# An antibody Fv against an Archaeoglobus BlaI/MecI/CopY regulator

The starting design is an antibody Fv that uses both chains to engage a BlaI/MecI/CopY family transcriptional regulator from Archaeoglobus. All structures and effects on binding described here are computed rather than measured, and they may be mistaken.

Target sequence: MVKRRRVEIGEDISLFSPLEKRIMEYLWENPGSGVSEISNEIKAPLSSVAVTVDRLSESGYLEKKKERKGDRMRFVYYPTVSKTEAERKALEKILDALMEKFGDLVVDYFQRRSENGRR

Starting design: VH: EVQLLQSGAELVRPGALVKLSCKASGFTITDYLIHWVKQRPEQGLEWFGWINSSVRLTIYDPKFQGKASITADTSSNTAYLQLSSLTSEDTAVYYCAGKRTGPWGLAYWGQGTSVTVSS VL: DVLMTQTPLSLPVSLGDQASISCRSSQSLVDGNGNNYLEWYLQKPGQSPKLLIYKASNRYSGVPDRFSGSGSGTDFTLKISRVEAEDLGVYYCFQTLSSTDTFGGGTKLEIK

Structure prediction before any mutation:
């Protein structure tokens, strides 16, 4: 459930959706977990977890593998980045998008802040 | 420029231990899975395993567990392959390769390190 | 282990010919979203392997459009529409879905 924001400028720049965050936090502690384990432990709908782990895998935050469990095959997921590095990766995507659209202005903005910070 | 630079050729005796290095430049190894691949003379490619240095997770082909040890040093941006109890069957070229996180394959390959095991 | 079987082992061609290389896996490489965890590589003599195709059909950046990958599940094909001298070498398929990644045995593309 996504809460509507009232801040005129993005006050909460979230790098993950609430469900993505819960999934990533579980997998950092429990790498190689399947959708059923994740769904049960974080108490989220199985289908929502399934879609979200696949999206995270396609975005490069999880590595998807197929393993045998008893007589059956199942998909399991391994985090590919730490929490800190996931934040950096997502921040880099935001900065790249800003550079692509506003190039020189973004460079000027950070240069001014860097120079002021030194002084 | 992105590259993986591997350590130089090794001539070693049976039963010895060797540690091969794979230094990344132009990118940070915490953003990639680093794979190790063996190729015996005039033979095909054999996958050994990969390391994710961001989350310190290593996956091996079970056939090479005990023979191979894959590690990384994030401060030097270098991955390592250690081979123990060398025999003539370990005479090969050993490649490291980088899989960028996300839907990409092994886009970056080192030049290979030749290991010759002779009595 | 997932067994990856390539055919033919050797494929002699003339320059300008079409070439077709087959890769069969002992287990399905497709997931519920239709993604195939199958890659193609070319290794020229004395060189490191180079990525050509990922996810069965996606050409890696800089790979000529005469290369195309197709197939799903257990059967995959790499086609070269007009072979050039720079295409000669050994082609490998590679699966990344199993807990152990696996190369095929290779197909040598060579001049008749």

Residues are numbered sequentially along each chain, not by an antibody scheme. Binder residues are marked heavy or light.

The heavy chain's CDR-H2 lies along the target from Tyr78 to Ser82, where a strand runs into a loop. Heavy Lys99 in CDR-H3 forms a salt bridge with target Glu63. The light chain meets the lysines that follow: light Asp31 pairs with target Lys64, light Asp101 pairs with Lys65, and the backbone of CDR-L3 hydrogen-bonds to that of Lys66. CDR-L1 also reaches the target helix bearing Asp54 and Glu58.

Each variant is built on the best design so far, the incumbent, and compared with it.

## Heavy T30Y

Heavy Thr30, in CDR-H1, hydrogen-bonds to Glu85 on a target helix. Swapping it for tyrosine leaves computed binding about level, and the starting design remains the incumbent.

The tyrosine rests against Glu85 without the hydrogen bond. The added packing may roughly repay the lost polar contact.

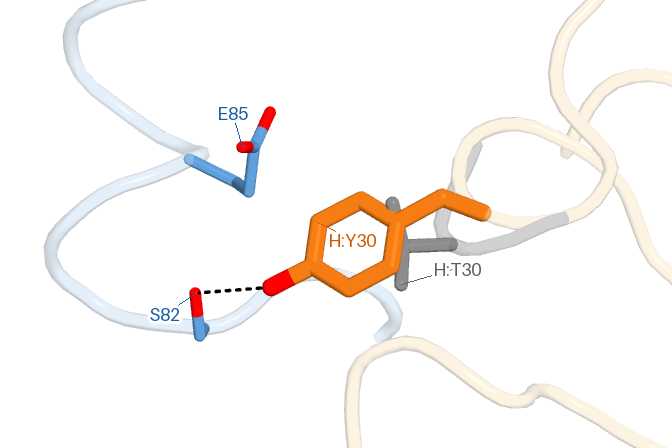
Heavy T30Y beside target Ser82 and Glu85, with the old side chain in gray, the new one in orange and target residues in blue. Dashes in these pictures mark polar contacts in a single prediction; a bond that most other predictions lack is treated as absent in the text.

## Heavy S54A

This swap removes the hydroxyl of heavy Ser54 in CDR-H2, a residue that touches target Val81 and hydrogen-bonds to Glu85 and the Ser82 backbone. The variant performs much like the incumbent in silico and is set aside.

Alanine keeps only the Val81 contact. Nearby, heavy Asn52 gains a hydrogen bond to the target Pro79 backbone, and heavy Thr101 meets Val81 as heavy Val55 leaves it. Such adjustments may make up for the missing hydroxyl.

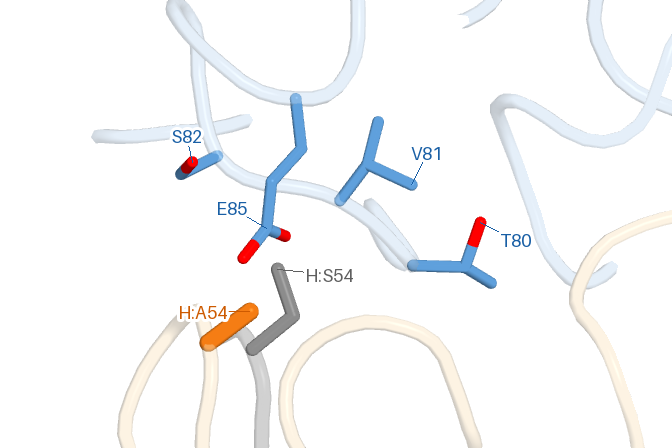
Heavy S54A with target Thr80, Val81, Ser82 and Glu85.

## Light D31F

Phenylalanine replaces light Asp31 of CDR-L1, which lies against target Lys64 and Phe75 and forms a salt bridge with the lysine. The swap is predicted to destabilize the complex severely and is dropped.

The variant cannot be placed reliably on the target, so its contacts are unknown. One possibility is that a large, rigid ring does not fit where the aspartate sat.

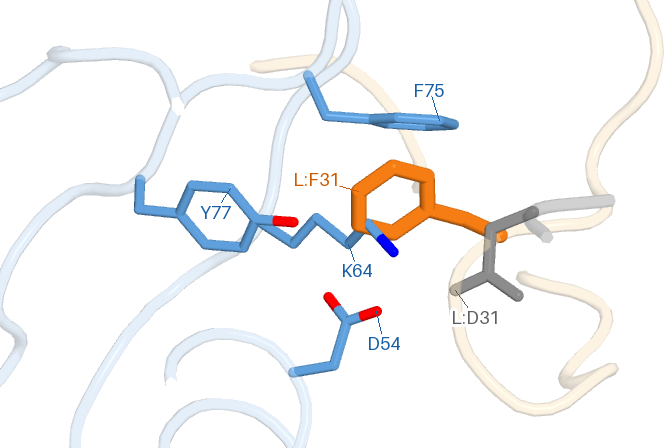
Light D31F, laid onto the earlier design's pose, with target Asp54, Lys64, Phe75 and Tyr77.

## Heavy T30G + heavy N52L + light Y37T + light S98V

In the incumbent, heavy Thr30 bonds to target Glu85, while heavy Asn52 in CDR-H2 touches Thr80 and bonds to its backbone. Light Tyr37 in CDR-L1 only grazes target Lys64, and the backbone of light Ser98 in CDR-L3 hydrogen-bonds to Lys65. With all four swapped, computed binding goes down sharply, and the incumbent stays.

No trustworthy arrangement of the complex emerges. The loss cannot be assigned to any single swap or broken contact.

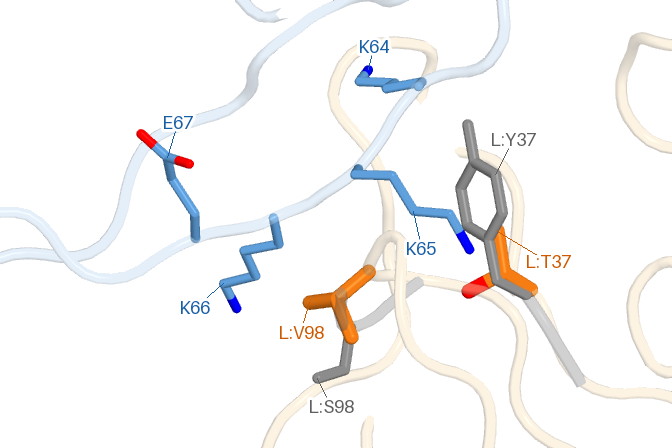
Light S98V + light Y37T, laid onto the earlier design's pose, with target Lys64, Lys65, Lys66 and Glu67.

## Light N33L

Light Asn33 in CDR-L1 hydrogen-bonds to target Asp54, and leucine offers a similar size without the polar groups. Predicted stability is essentially unchanged, so the swap is not kept.

Leucine lies against target Asp54 and Glu58. The light Ser28 backbone gains a bond to target Lys66, and light Leu97 reaches Lys64. The hydrogen bond to Asp54 appears replaceable.

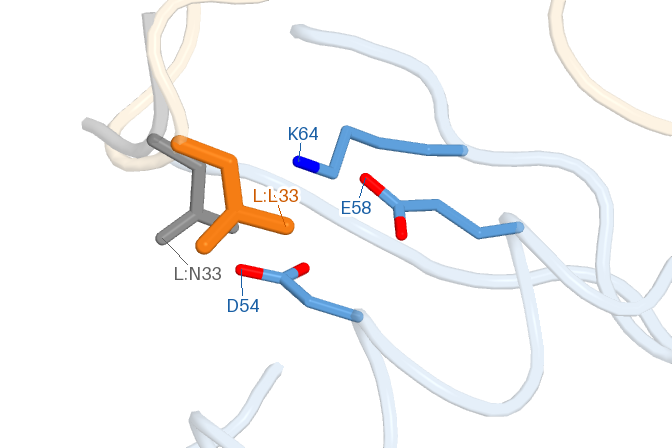
Light N33L with target Asp54, Glu58 and Lys64.

## Heavy V55T

Heavy Val55 in CDR-H2 sits against target Pro79 and Val81. Threonine keeps its branched shape but exchanges a methyl group for a hydroxyl. This variant outperforms the starting design in silico and becomes the incumbent.

Threonine retains the Val81 contact. Elsewhere, heavy Asp31 gains a salt bridge with target Lys89, and light Ser99 pairs backbone to backbone with Lys66. A partly polar side chain may better suit a target loop with available backbone groups, although the benefit could also come from the more distant contacts.

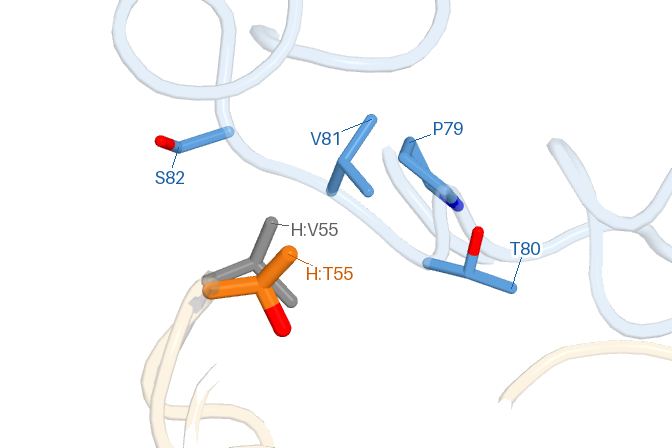
Heavy V55T with target Pro79, Thr80, Val81 and Ser82.

## Light D31L

Here leucine replaces light Asp31, the partner of target Lys64 and Phe75. Computed binding goes down by a wide margin, and the aspartate stays.

Leucine touches Phe75 but loses Lys64 altogether. Other contacts disappear too: light Asn33 with target Asp54, light Leu97 with Phe75, and heavy Asp31 with Lys89. Taken with the phenylalanine result, this suggests that a broad nonpolar group here disturbs how the Fv is seated.

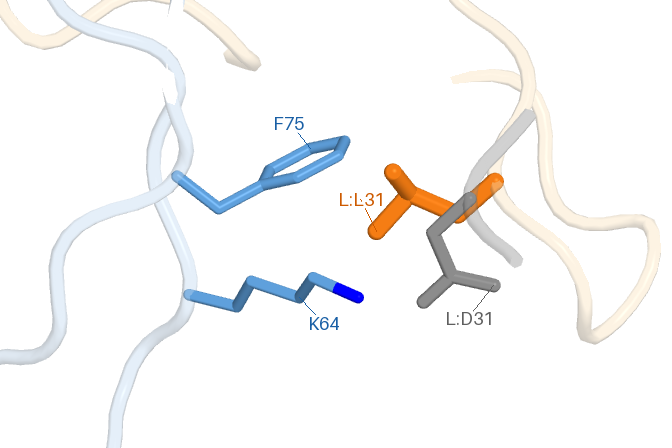
Light D31L with target Lys64 and Phe75.

## Light D101E

Light Asp101 in CDR-L3 forms a salt bridge with target Lys65, and glutamate carries the same charge one methylene farther out. The swap is predicted to stabilize the complex and is carried forward.

The salt bridge persists while the loop's other contacts shift. Light Ser99 now touches and hydrogen-bonds to target Glu67, while the backbone bonds from light Ser98 to Lys65 and from light Ser99 to Lys66 are lost. The longer side chain may let the loop settle more comfortably without giving up the charge pair.

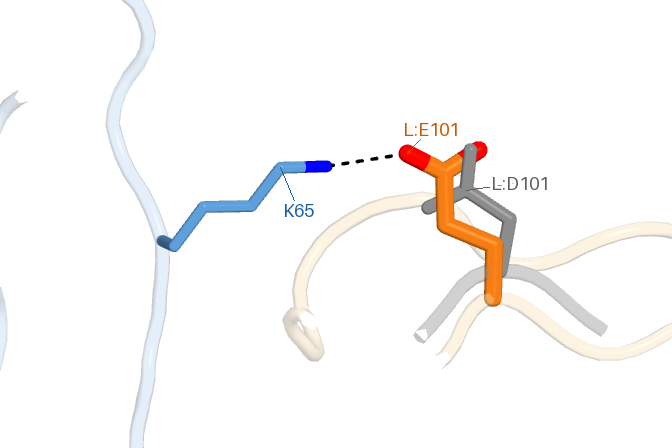
Light D101E with target Lys65.

## Heavy T101N

In the incumbent, heavy Thr101 of CDR-H3 rests on target Thr80. With asparagine in its place, computed binding goes up, and the variant takes over as incumbent.

Asparagine also rests on Thr80, and no new interaction appears. The contacts do not explain the gain.

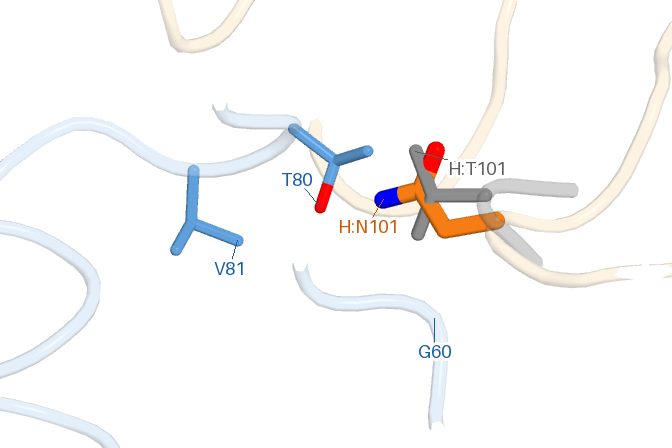
Heavy T101N with target Gly60, Thr80 and Val81.

## Heavy T30I + heavy L57I + light L97I + light S98T

Heavy Thr30 by now only brushes target Thr80 and Glu85, and heavy Leu57 in CDR-H2 lies on Tyr78. In CDR-L3, light Leu97 touches target Lys66 and Phe75 and bonds backbone to backbone with Lys66, while light Ser98 skims Lys65 and Lys66. Together the swaps are predicted to stabilize the complex, and all four are kept.

Heavy Ile30 packs against Glu85, the other two isoleucines preserve their predecessors' contacts, and light Thr98 stays at the margin. Heavy Trp50, Ile59 and Asn101 gain contact with target Glu63, Tyr78 and Gly60, respectively, while light Asp31 loses its packing against Lys64 but keeps the salt bridge. All the new side chains are beta-branched, which might restrain the loops, but no swap can be credited alone.

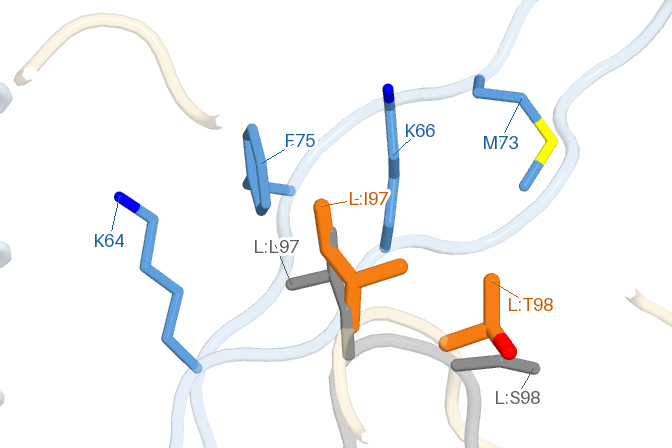
Light L97I + light S98T with target Lys64, Lys66, Met73 and Phe75.

## Light T96F

Light Thr96 in CDR-L3 hydrogen-bonds to target Lys65 through its backbone. The phenylalanine variant underperforms in silico and is discarded.

The backbone bond survives, but the ring finds no new partner on the target. Heavy Asn101 loses contact with target Gly60, as does heavy Pro103 with Glu58. The added bulk may push CDR-H3 away from its footing.

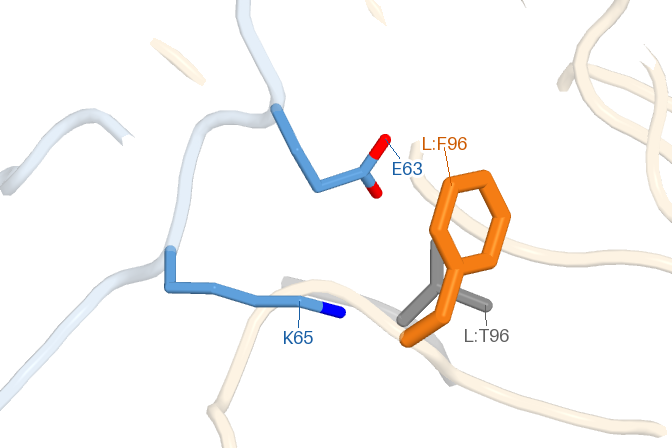
Light T96F with target Glu63 and Lys65.

## Heavy N52A

Heavy Asn52 touches target Thr80 and hydrogen-bonds to its backbone, a bond that an alanine side chain cannot make. Computed binding goes up with the swap, making this variant the incumbent.

Alanine still touches Thr80, which gains heavy Leu33 as a neighbor and loses heavy Asn101. Heavy Ser54 gains packing against target Val81 and a hydrogen bond to Ser82. The smaller residue plausibly lets CDR-H2 fit the target loop more closely, outweighing the lost bond.

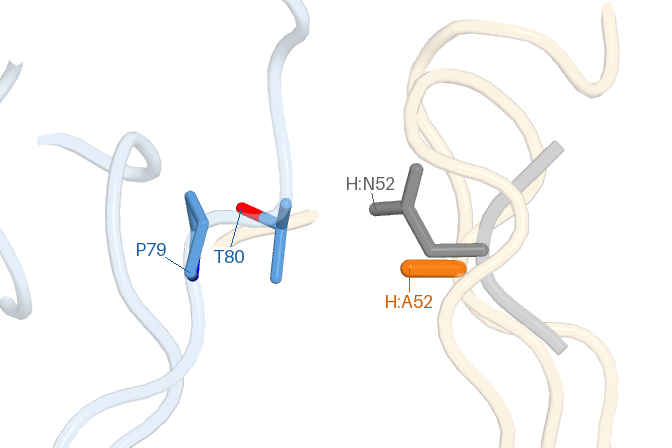
Heavy N52A with target Pro79 and Thr80.

## Light D31E

This swap lengthens light Asp31, which pairs with target Lys64 and touches Phe75. The predicted effect is about neutral, and the incumbent stands.

Glutamate keeps the salt bridge but leaves Phe75 and comes near the like charges of target Asp54 and Glu58. Light Asn33 also loses its bond to Asp54. The site appears to accommodate a flexible acid, though the extra reach brings no net benefit.

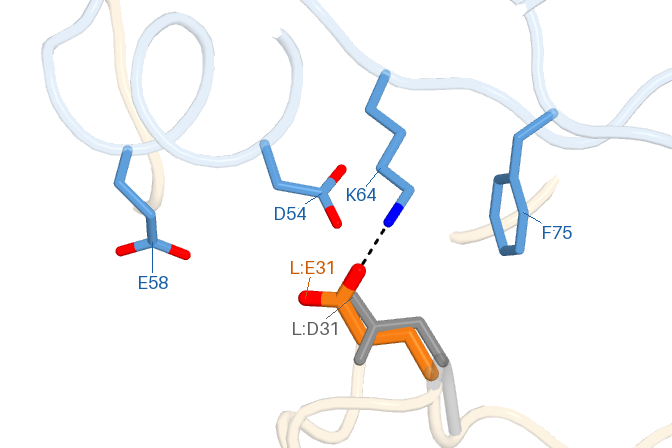
Light D31E with target Asp54, Glu58, Lys64 and Phe75.

## Light D31M

Methionine puts an uncharged, unbranched side chain where light Asp31 meets target Lys64 and Phe75. The variant roughly matches the incumbent in silico and is not adopted.

Methionine lies against both target residues with no salt bridge, and the bond from light Asn33 to Asp54 is again lost. Losing the charge is therefore unlikely to be the whole reason that leucine and phenylalanine fare badly. A slender, flexible chain may adapt where wider nonpolar groups cannot, although these swaps are made on different incumbents.

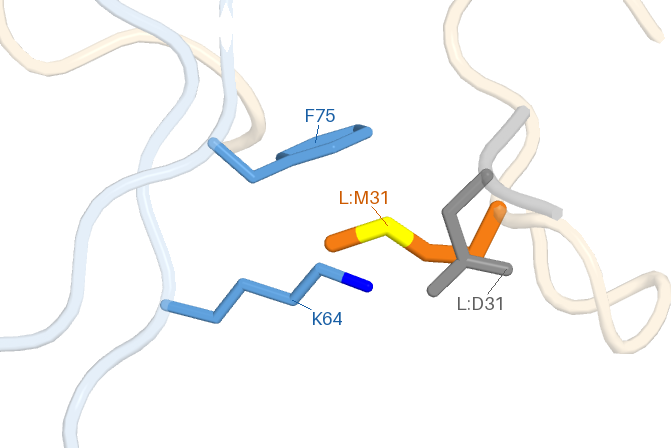
Light D31M with target Lys64 and Phe75.

## The resulting design

The best design overall is the heavy N52A variant, which far outperforms the start in silico. It carries heavy T30I + N52A + V55T + L57I + T101N and light L97I + S98T + D101E, and its interface is modelled with confidence.

Final design: VH: EVQLLQSGAELVRPGALVKLSCKASGFTIIDYLIHWVKQRPEQGLEWFGWIASSTRITIYDPKFQGKASITADTSSNTAYLQLSSLTSEDTAVYYCAGKRNGPWGLAYWGQGTSVTVSS VL: DVLMTQTPLSLPVSLGDQASISCRSSQSLVDGNGNNYLEWYLQKPGQSPKLLIYKASNRYSGVPDRFSGSGSGTDFTLKISRVEAEDLGVYYCFQTITSTETFGGGTKLEIK

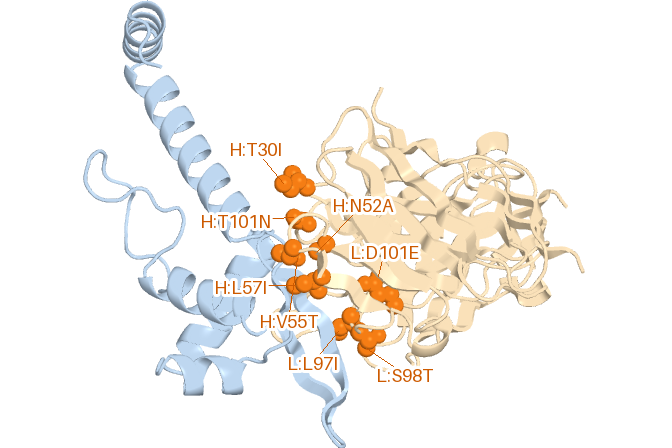
The whole final complex, with the target in pale blue, the binder in pale orange and side chains that differ from the start as orange spheres.

## What this target wants from a binder

The predictions favor complementary charges along the target's strand: heavy Lys99 facing Glu63, light Asp31 facing Lys64, and an acid at light 101 facing Lys65, with glutamate preferred to aspartate there. Heavy Asp31 adds a salt bridge to target Lys89. CDR-L3 holds the strand through backbone hydrogen bonds from light 96, 97 and 99, with an aliphatic side chain at light 97 against target Lys66 and Phe75.

Around the target's Tyr78 to Ser82 stretch, they favor compact residues: alanine at heavy 52, serine or alanine at heavy 54, and threonine at heavy 55, which in the final model hydrogen-bonds to the Pro79 backbone. Asparagine is preferred to threonine at heavy 101, for reasons that remain unclear. The isoleucines at heavy 30, heavy 57 and light 97, with threonine at light 98, are supported only as a group.

The predictions disfavor leucine or phenylalanine at light 31, where glutamate and methionine are tolerated, and phenylalanine at light 96. By contrast, the starting hydrogen bonds of heavy 30, 52 and 54 and light 33 can each be given up without a clear loss of computed binding. At those positions, fit appears to matter more than any one polar contact.